# A nanobody against the ATP synthase epsilon chain

Target, the ATP synthase epsilon chain of Aliarcobacter butzleri: MDTIKLSIVTPNGEIFNDDVKTVTLPGKEGEFGVLPGHSSLVSSLTVGVIVIEKVDSTEAVAINWGHVKVDEKSVDVLADGAIALTAGKDSEIAKNIEAAKELVNSVKDSNISVAAVEAKINSFA

Starting nanobody, numbered sequentially along the chain: QVQLQESGGGLVQPGGSLRLSCAASGTGSRLNAMGWYRQAPGKERELVASINVRDKLDYAESVEGRFTISRDNVKNTLYLQMNSLKPEDTAMYYCRDEIFGSWGQGTQVTVSS

Modelled complex:
Amino acid sequence: MDTIKLSIVTPNGEIFNDDVKTVTLPGKEGEFGVLPGHSSLVSSLTVGVIVIEKVDSTEAVAINWGHVKVDEKSVDVLADGAIALTAGKDSEIAKNIEAAKELVNSVKDSNISVAAVEAKINSFA
Amino acid sequence: QVQLQESGGGLVQPGGSLRLSCAASGTGSRLNAMGWYRQAPGKERELVASINVRDKLDYAESVEGRFTISRDNVKNTLYLQMNSLKPEDTAMYYCRDEIFGSWGQGTQVTVSS
Repeated sequence: MDTIKLSIVTPNGEIFNDDVKTVTLPGKEGEFGVLPGHSSLVSSLTVGVIVIEKVDSTEAVAINWGHVKVDEKSVDVLADGAIALTAGKDSEIAKNIEAAKELVNSVKDSNISVAAVEAKINSFA
Repeated sequence: QVQLQESGGGLVQPGGSLRLSCAASGTGSRLNAMGWYRQAPGKERELVASINVRDKLDYAESVEGRFTISRDNVKNTLYLQMNSLKPEDTAMYYCRDEIFGSWGQGTQVTVSS
């Protein structure tokens, strides 16, 4: 099974770095998916949830905004703020779900419904 | 593109059982947060049952104890086991991908003598 390297970083540090099967990104013109071998692109990201499919698990990272560079073998995300939704013990996950809601609610000039983003965050609660 | 296809509906007598299936196809078709909804004629579509990414279940009060949602990620299929069916369960039943908002086409369940 082919994989692609996904990196998600913020100014405060690395949030995610691993090989993944697919990643779905909240582009400003709509959500889009990246598989191994995807053509090169650079795009802006809006408030939303990055959905990550690994072989045996699904992970997610909420972001407020950012940029992505895609190559055939890598996806590199630089986000202003990011909260991983699926890492750690149940108590840590609950805390991160609330932090992610605060992060996405701080975005004031998005065309994206914050309620829709919160609903997606809740799917990981 | 993820596509959802429901099946298993039909005509059944009160007290009977049916099992609905929702098959997912397309690239990245792993089932995550999923829901079953129903819509009777003249009514709004309502949530019947859901399962989230962490396997937390939720049921409408009207079906609790009678319906069971389950997910099989080997077969990429969502199920709704419906027992002790009543005439008021008559509706078009839809599955939904709760992360991406995709809907299936629906399958009719009719509970009648």

All structures here were predicted, and the binding outcomes were computed from their interfaces rather than measured.

## p.Asn52His

The CDR2 replacement p.Asn52His left predicted binding essentially unchanged. Like asparagine, histidine packed against target Ser123, and it added a hydrogen bond to the backbone of Asn122. Binder Arg54, however, lost its bond to the backbone of target Ala125, so gain and loss may have cancelled. The starting design remained the parent.

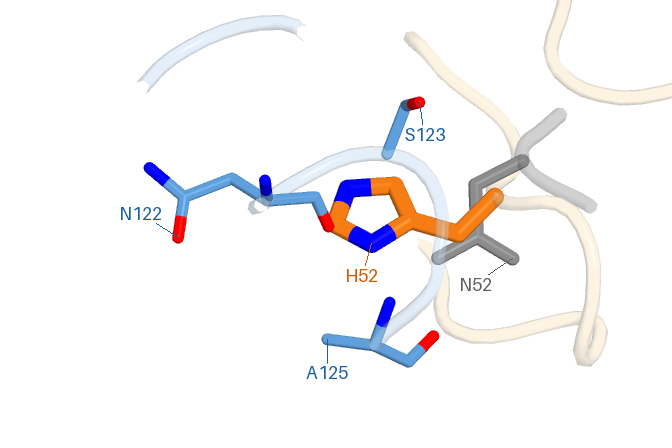
The p.Asn52His site with target Asn122, Ser123 and Ala125, the old side chain in gray, the new in orange and the target in blue. Only one of the repeated predictions is pictured each time, with dashes for its possible hydrogen bonds; a bond that most other predictions lack is treated as absent in the text.

## p.Val53Trp/p.Arg54Phe

The CDR2 mutant p.Val53Trp/p.Arg54Phe was predicted to bind far worse and could not be placed reliably. Val53 had lain against target Ser123 and Phe124, with a main-chain hydrogen bond to Ser123. Arg54 had formed a salt bridge with target Asp90 and packed against Ile93, Phe124 and Ala125. Either aromatic ring could have disturbed this arrangement.

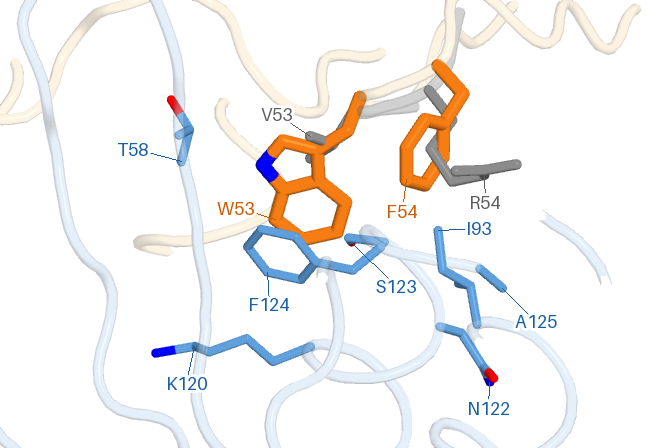
The p.Val53Trp/p.Arg54Phe mutant laid onto the parent's pose, near target Ile93, Ser123, Phe124 and Ala125.

## p.Asn52Ser/p.Ile99Asp

With p.Asn52Ser/p.Ile99Asp, the modelled interaction became much weaker, and no dependable pose emerged. Ile99, in CDR3, had rested on target Val51 and Phe124. A carboxylate would be costly to bury against those nonpolar groups, although shortening binder residue 52 may also have contributed.

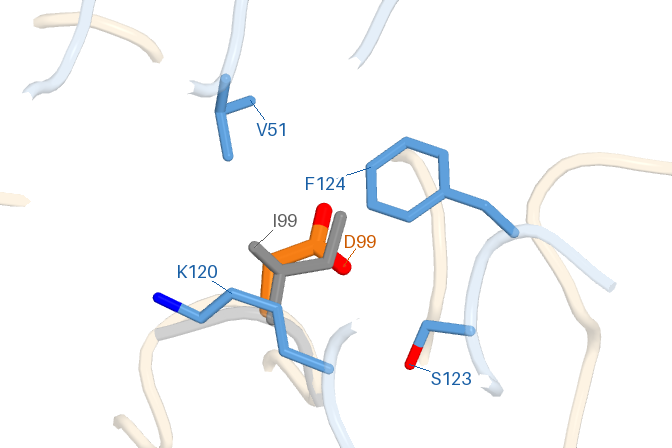
The p.Ile99Asp replacement laid onto the parent's pose, near target Val51, Lys120 and Phe124.

## p.Ile99His

On its own, p.Ile99His was computed to be highly unfavorable, leaving the binding geometry uncertain. Besides its nonpolar packing, isoleucine had made a backbone hydrogen bond to target Lys120. A flat, polar imidazole was probably a poor substitute for branched hydrocarbon against target Val51 and Phe124.

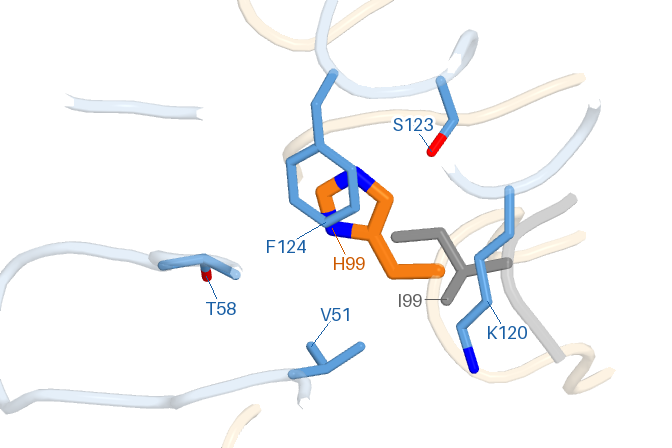
The p.Ile99His site with target Val51, Lys120 and Phe124.

## p.Arg54Trp/p.Ile99Leu

The combination p.Arg54Trp/p.Ile99Leu was predicted to weaken binding, and its pose was unreliable. Tryptophan removed the charge that had paired with target Asp90, while leucine shifted the branch point of the side chain facing target Val51. Their effects could not be separated.

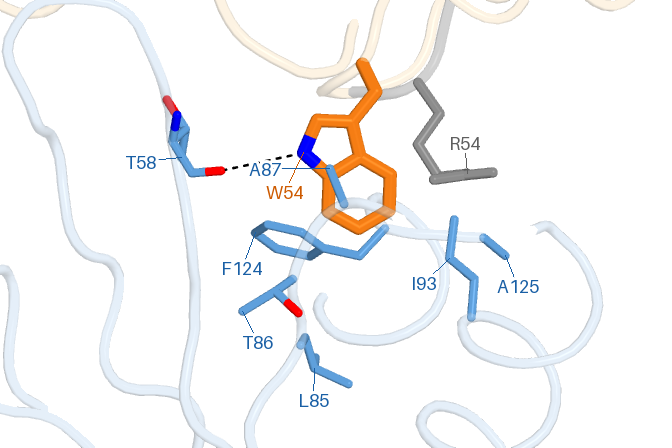
The p.Arg54Trp site with target Leu85, Ile93, Phe124 and Ala125.

## p.Asn52Phe

The mutant p.Asn52Phe was predicted to bind much worse, with no trustworthy placement on the target. Since histidine had been tolerated against target Ser123, a ring as such was not the obstacle. Phenylalanine is somewhat larger and has no polar groups, which probably suited the nearby target backbone poorly.

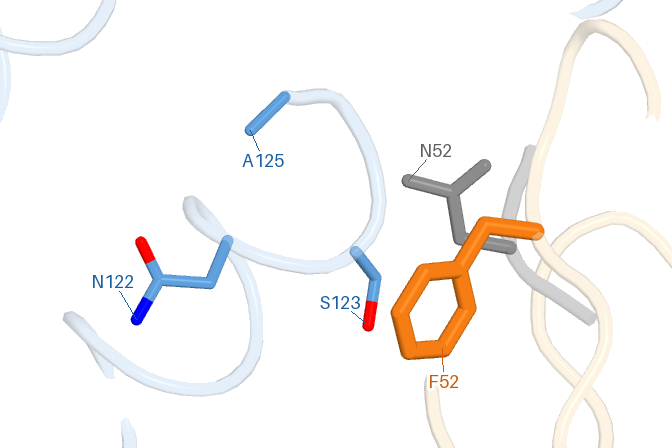
The p.Asn52Phe mutant laid onto the parent's pose, near target Asn122, Ser123 and Ala125.

## p.Arg30Ser/p.Phe100Leu

The modelled interaction weakened sharply with p.Arg30Ser/p.Phe100Leu, and the pose became doubtful. Arg30, in CDR1, had hydrogen-bonded to target Thr58, and Phe100, in CDR3, had covered target Thr24 and Val51. Both new side chains were smaller, and either may have fallen short of its partners.

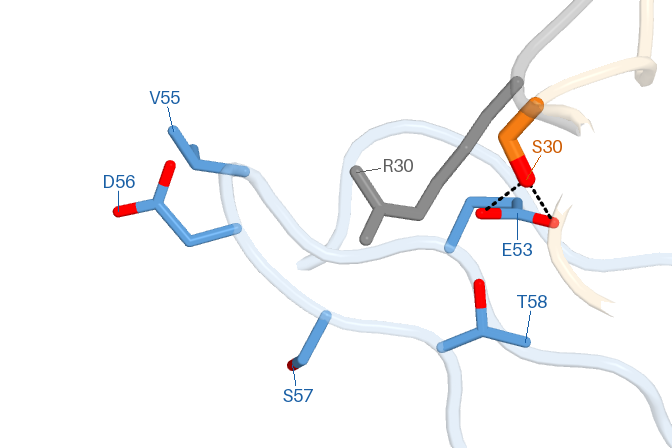
The p.Arg30Ser site with target Glu53, Asp56 and Thr58.

## p.Phe100Asn

The single replacement p.Phe100Asn was computed to be unfavorable. The phenyl ring's packing on target Thr24 and Val51 disappeared, and asparagine found no lasting partner. The short amide apparently offered nothing in exchange for the lost contact.

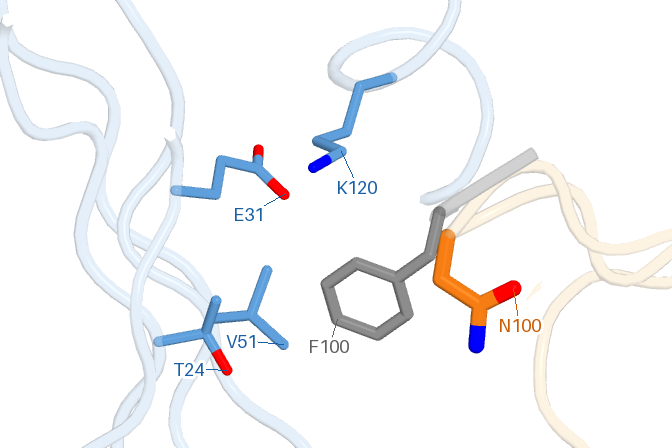
The p.Phe100Asn site with target Thr24, Glu31 and Val51.

## p.Ala33Ser

In CDR1, p.Ala33Ser was predicted to weaken binding greatly, and the complex could not be modelled with confidence. Alanine's methyl group had touched target Ser123. An added hydroxyl may have been crowded or left unpaired there, but the contacts did not explain so large an effect.

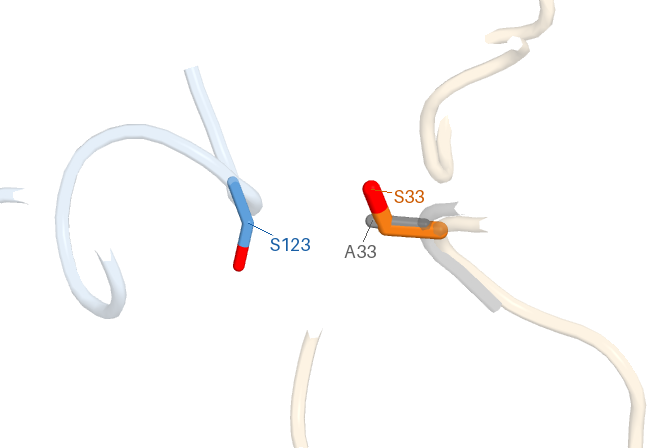
The p.Ala33Ser site with target Ser123.

## p.Thr27Ile

The CDR1 mutant p.Thr27Ile was predicted to bind about as well as the parent, which was retained. Threonine had made no persistent contact, whereas isoleucine reached target Leu35. That hydrophobic gain was perhaps offset as binder Lys56 left target Ala125 and binder Ile99 lost its backbone bond to target Lys120.

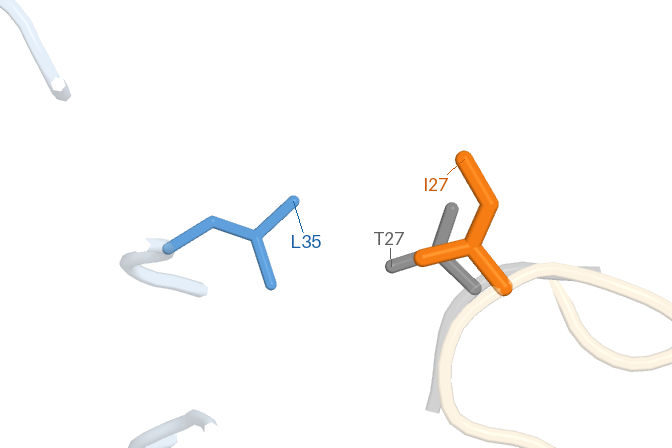
The p.Thr27Ile site with target Leu35.

## p.Thr27Arg/p.Asn32Asp

With p.Thr27Arg/p.Asn32Asp in CDR1, the modelled interaction became stronger, and this mutant became the parent. Arg27, like threonine, had no regular target partner. Asp32 preserved asparagine's hydrogen bond and packing with target Thr58, while binder Lys56 lost contact with target Ala125. A carboxylate can be a stronger hydrogen-bond acceptor than an amide, but the contacts offered no clear explanation, and neither replacement could be credited alone.

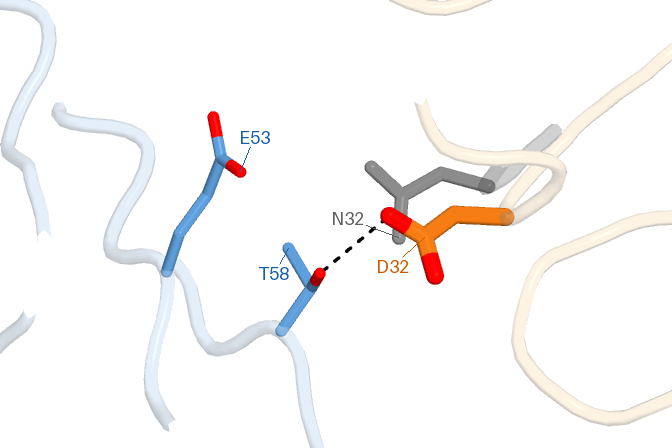
The p.Asn32Asp site with target Glu53 and Thr58.

## p.Ile99Val

On the new parent, p.Ile99Val was computed to be strongly unfavorable and gave no credible pose. Isoleucine had packed against target Val51, Lys120 and Phe124. Valine kept the branching and nonpolar character but was one carbon shorter, suggesting that this site depended on fit as well as hydrophobicity.

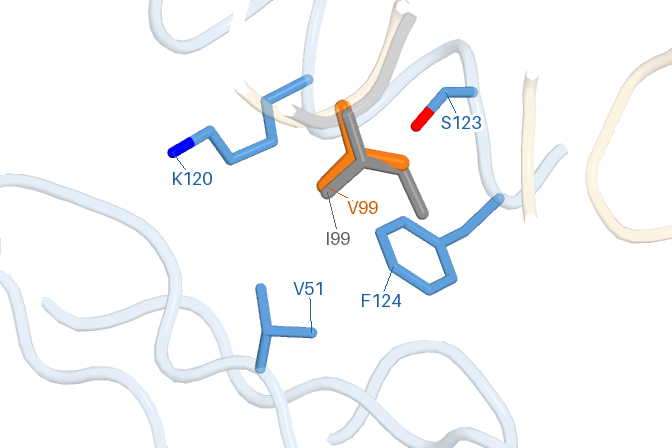
The p.Ile99Val site with target Val51, Lys120 and Phe124.

## p.Arg54Leu

The mutant p.Arg54Leu was predicted to bind far worse, its placement unresolved. Arginine had combined packing on target Ile93 and Ala125 with a salt bridge to Asp90 and a hydrogen bond to the Ala125 backbone. Leucine could supply hydrocarbon, but probably lacked the necessary reach and polar tip.

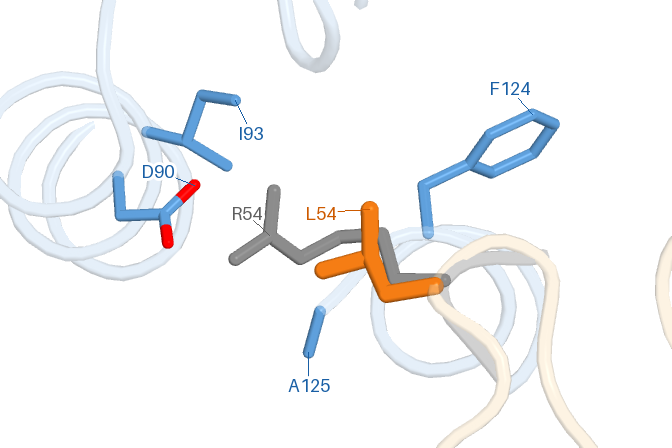
The p.Arg54Leu mutant laid onto the parent's pose, near target Asp90, Ile93, Phe124 and Ala125.

## p.Gly28Leu/p.Arg30Phe

The CDR1 pair p.Gly28Leu/p.Arg30Phe was predicted to weaken binding severely. Leu28 met target Glu53, where glycine had made no stable contact. Phe30 lay against target Asp56 and Ser57, whereas this parent's Arg30 had sat near the like charge of target Lys21. Covering acidic groups with hydrocarbon, or losing glycine's flexibility, may have outweighed the added packing.

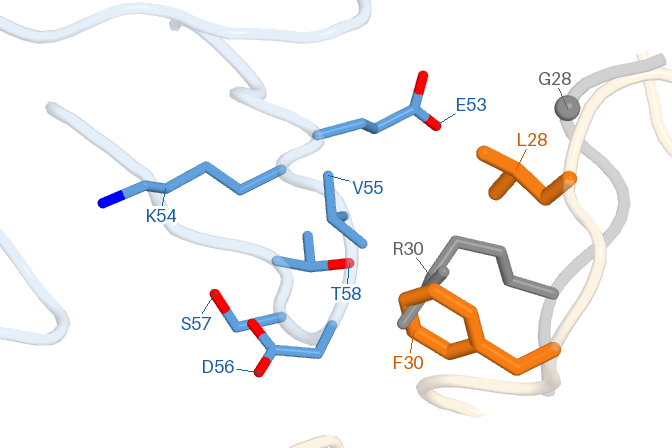
The p.Gly28Leu/p.Arg30Phe sites near target Glu53, Asp56 and Ser57, with the parent laid onto the mutant's pose.

## p.Arg30Glu

The charge reversal p.Arg30Glu made the modelled interaction weaker. It appeared to trade one repulsion for another, replacing an arginine near target Lys21 with a glutamate near target Glu53. Binder Arg27 gained packing on target Leu35, but binder Ala33 lost its contact with target Ser123.

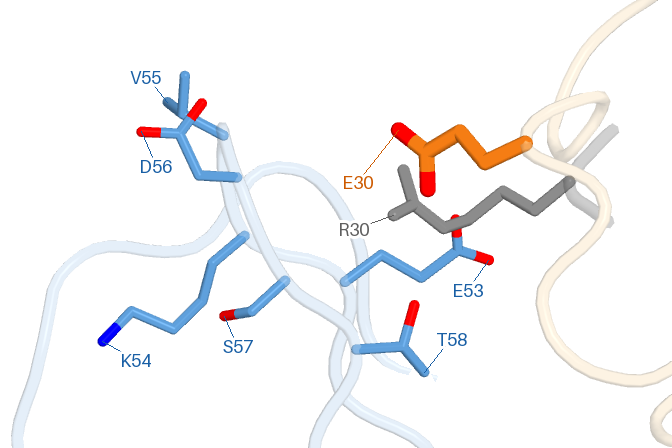
The p.Arg30Glu site with target Glu53, Lys54 and Asp56.

## p.Phe100Arg

The CDR3 mutant p.Phe100Arg was predicted to bind better and was carried forward as the parent. Arginine gave up the ring's packing on target Thr24 and Val51 for a salt bridge with Glu53 and a hydrogen bond to Thr58. Its length and charge presumably secured partners that asparagine could not. Elsewhere, binder Asn52 gained a bond to the backbone of target Asn122, while binder Asp32 stopped packing on Thr58.

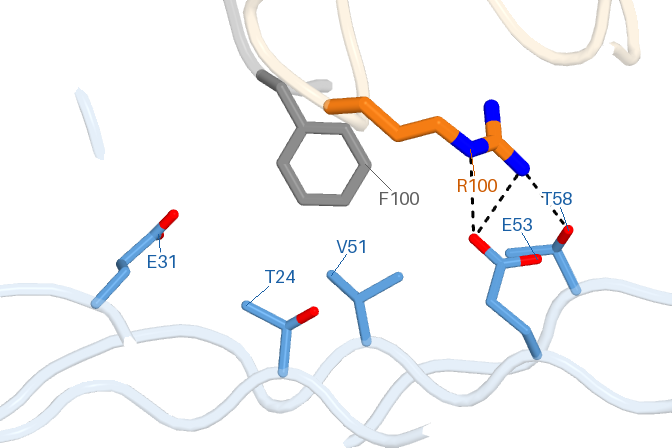
The p.Phe100Arg site with target Thr24, Val51, Glu53 and Thr58.

## p.Asp32Ser/p.Val53Ala

Together, p.Asp32Ser/p.Val53Ala were computed to be very unfavorable, and no convincing pose remained. Serine may have failed to keep aspartate's hydrogen bond to target Thr58, and alanine offered less surface than valine to target Ser123 and Phe124. Either truncation could have been responsible.

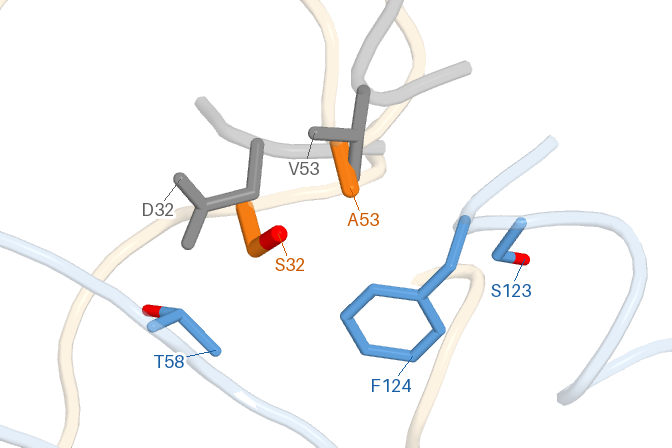
The p.Asp32Ser/p.Val53Ala sites with target Thr58, Ser123 and Phe124.

## p.Val53Tyr

In CDR2, p.Val53Tyr was predicted to strengthen binding and was kept. Tyrosine retained valine's main-chain bond to target Ser123 and its packing on Phe124, while also reaching Thr86 and hydrogen-bonding to the backbone of Thr58. A ring with a polar tip seemed well suited to bridging these segments.

Binder Asp32 regained its packing on target Thr58. Binder Arg54 exchanged its Asp90 salt bridge and Ala125 packing for hydrogen bonds to the target backbone at Leu85 and Phe124, so that salt bridge was apparently dispensable.

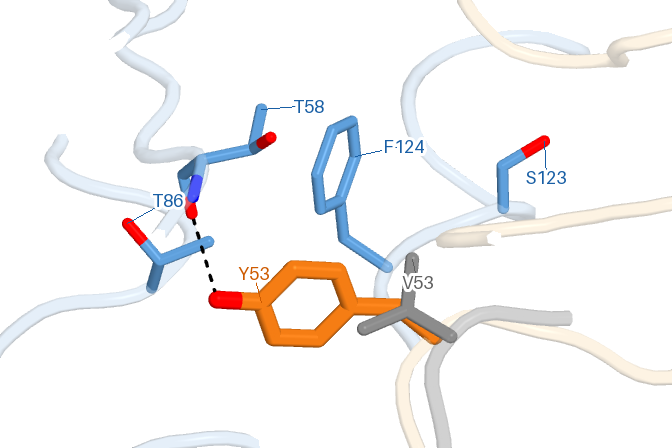
The p.Val53Tyr site with target Thr58, Thr86, Ser123 and Phe124.

## The final design and the target's preferences

The best design carried p.Thr27Arg/p.Asn32Asp/p.Val53Tyr/p.Phe100Arg. It was predicted to bind far better than the starting nanobody, through a confidently modelled interface.

Final nanobody: QVQLQESGGGLVQPGGSLRLSCAASGRGSRLDAMGWYRQAPGKERELVASINYRDKLDYAESVEGRFTISRDNVKNTLYLQMNSLKPEDTAMYYCRDEIRGSWGQGTQVTVSS

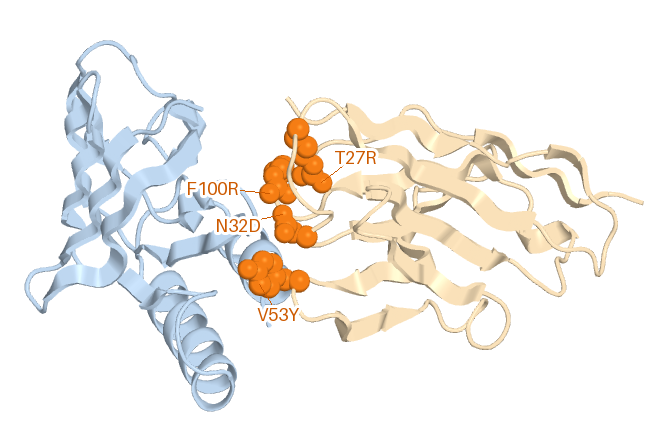
The final complex, with the target in pale blue, the binder in pale orange and side chains that differ from the start as orange spheres.

The predictions favored a binder that gripped the target's C-terminal residues together with Val51, Glu53 and Thr58. In CDR2, they favored side chains that could both pack and hydrogen-bond to target backbone: asparagine at 52, with histidine tolerated, tyrosine at 53 and arginine at 54. In CDR3, they favored isoleucine at 99 against target Val51 and Phe124, and a long cationic side chain at 100 for target Glu53. In CDR1, alanine was preferred at 33. Asp32 bonded to target Thr58 despite lying near the like charge of Glu53, although its predicted benefit was seen only together with Arg27.

The models argued against purely hydrophobic side chains at binder positions 52 and 54, shorter or polar ones at 99, serine at 33, glutamate at 30 and a short amide at 100.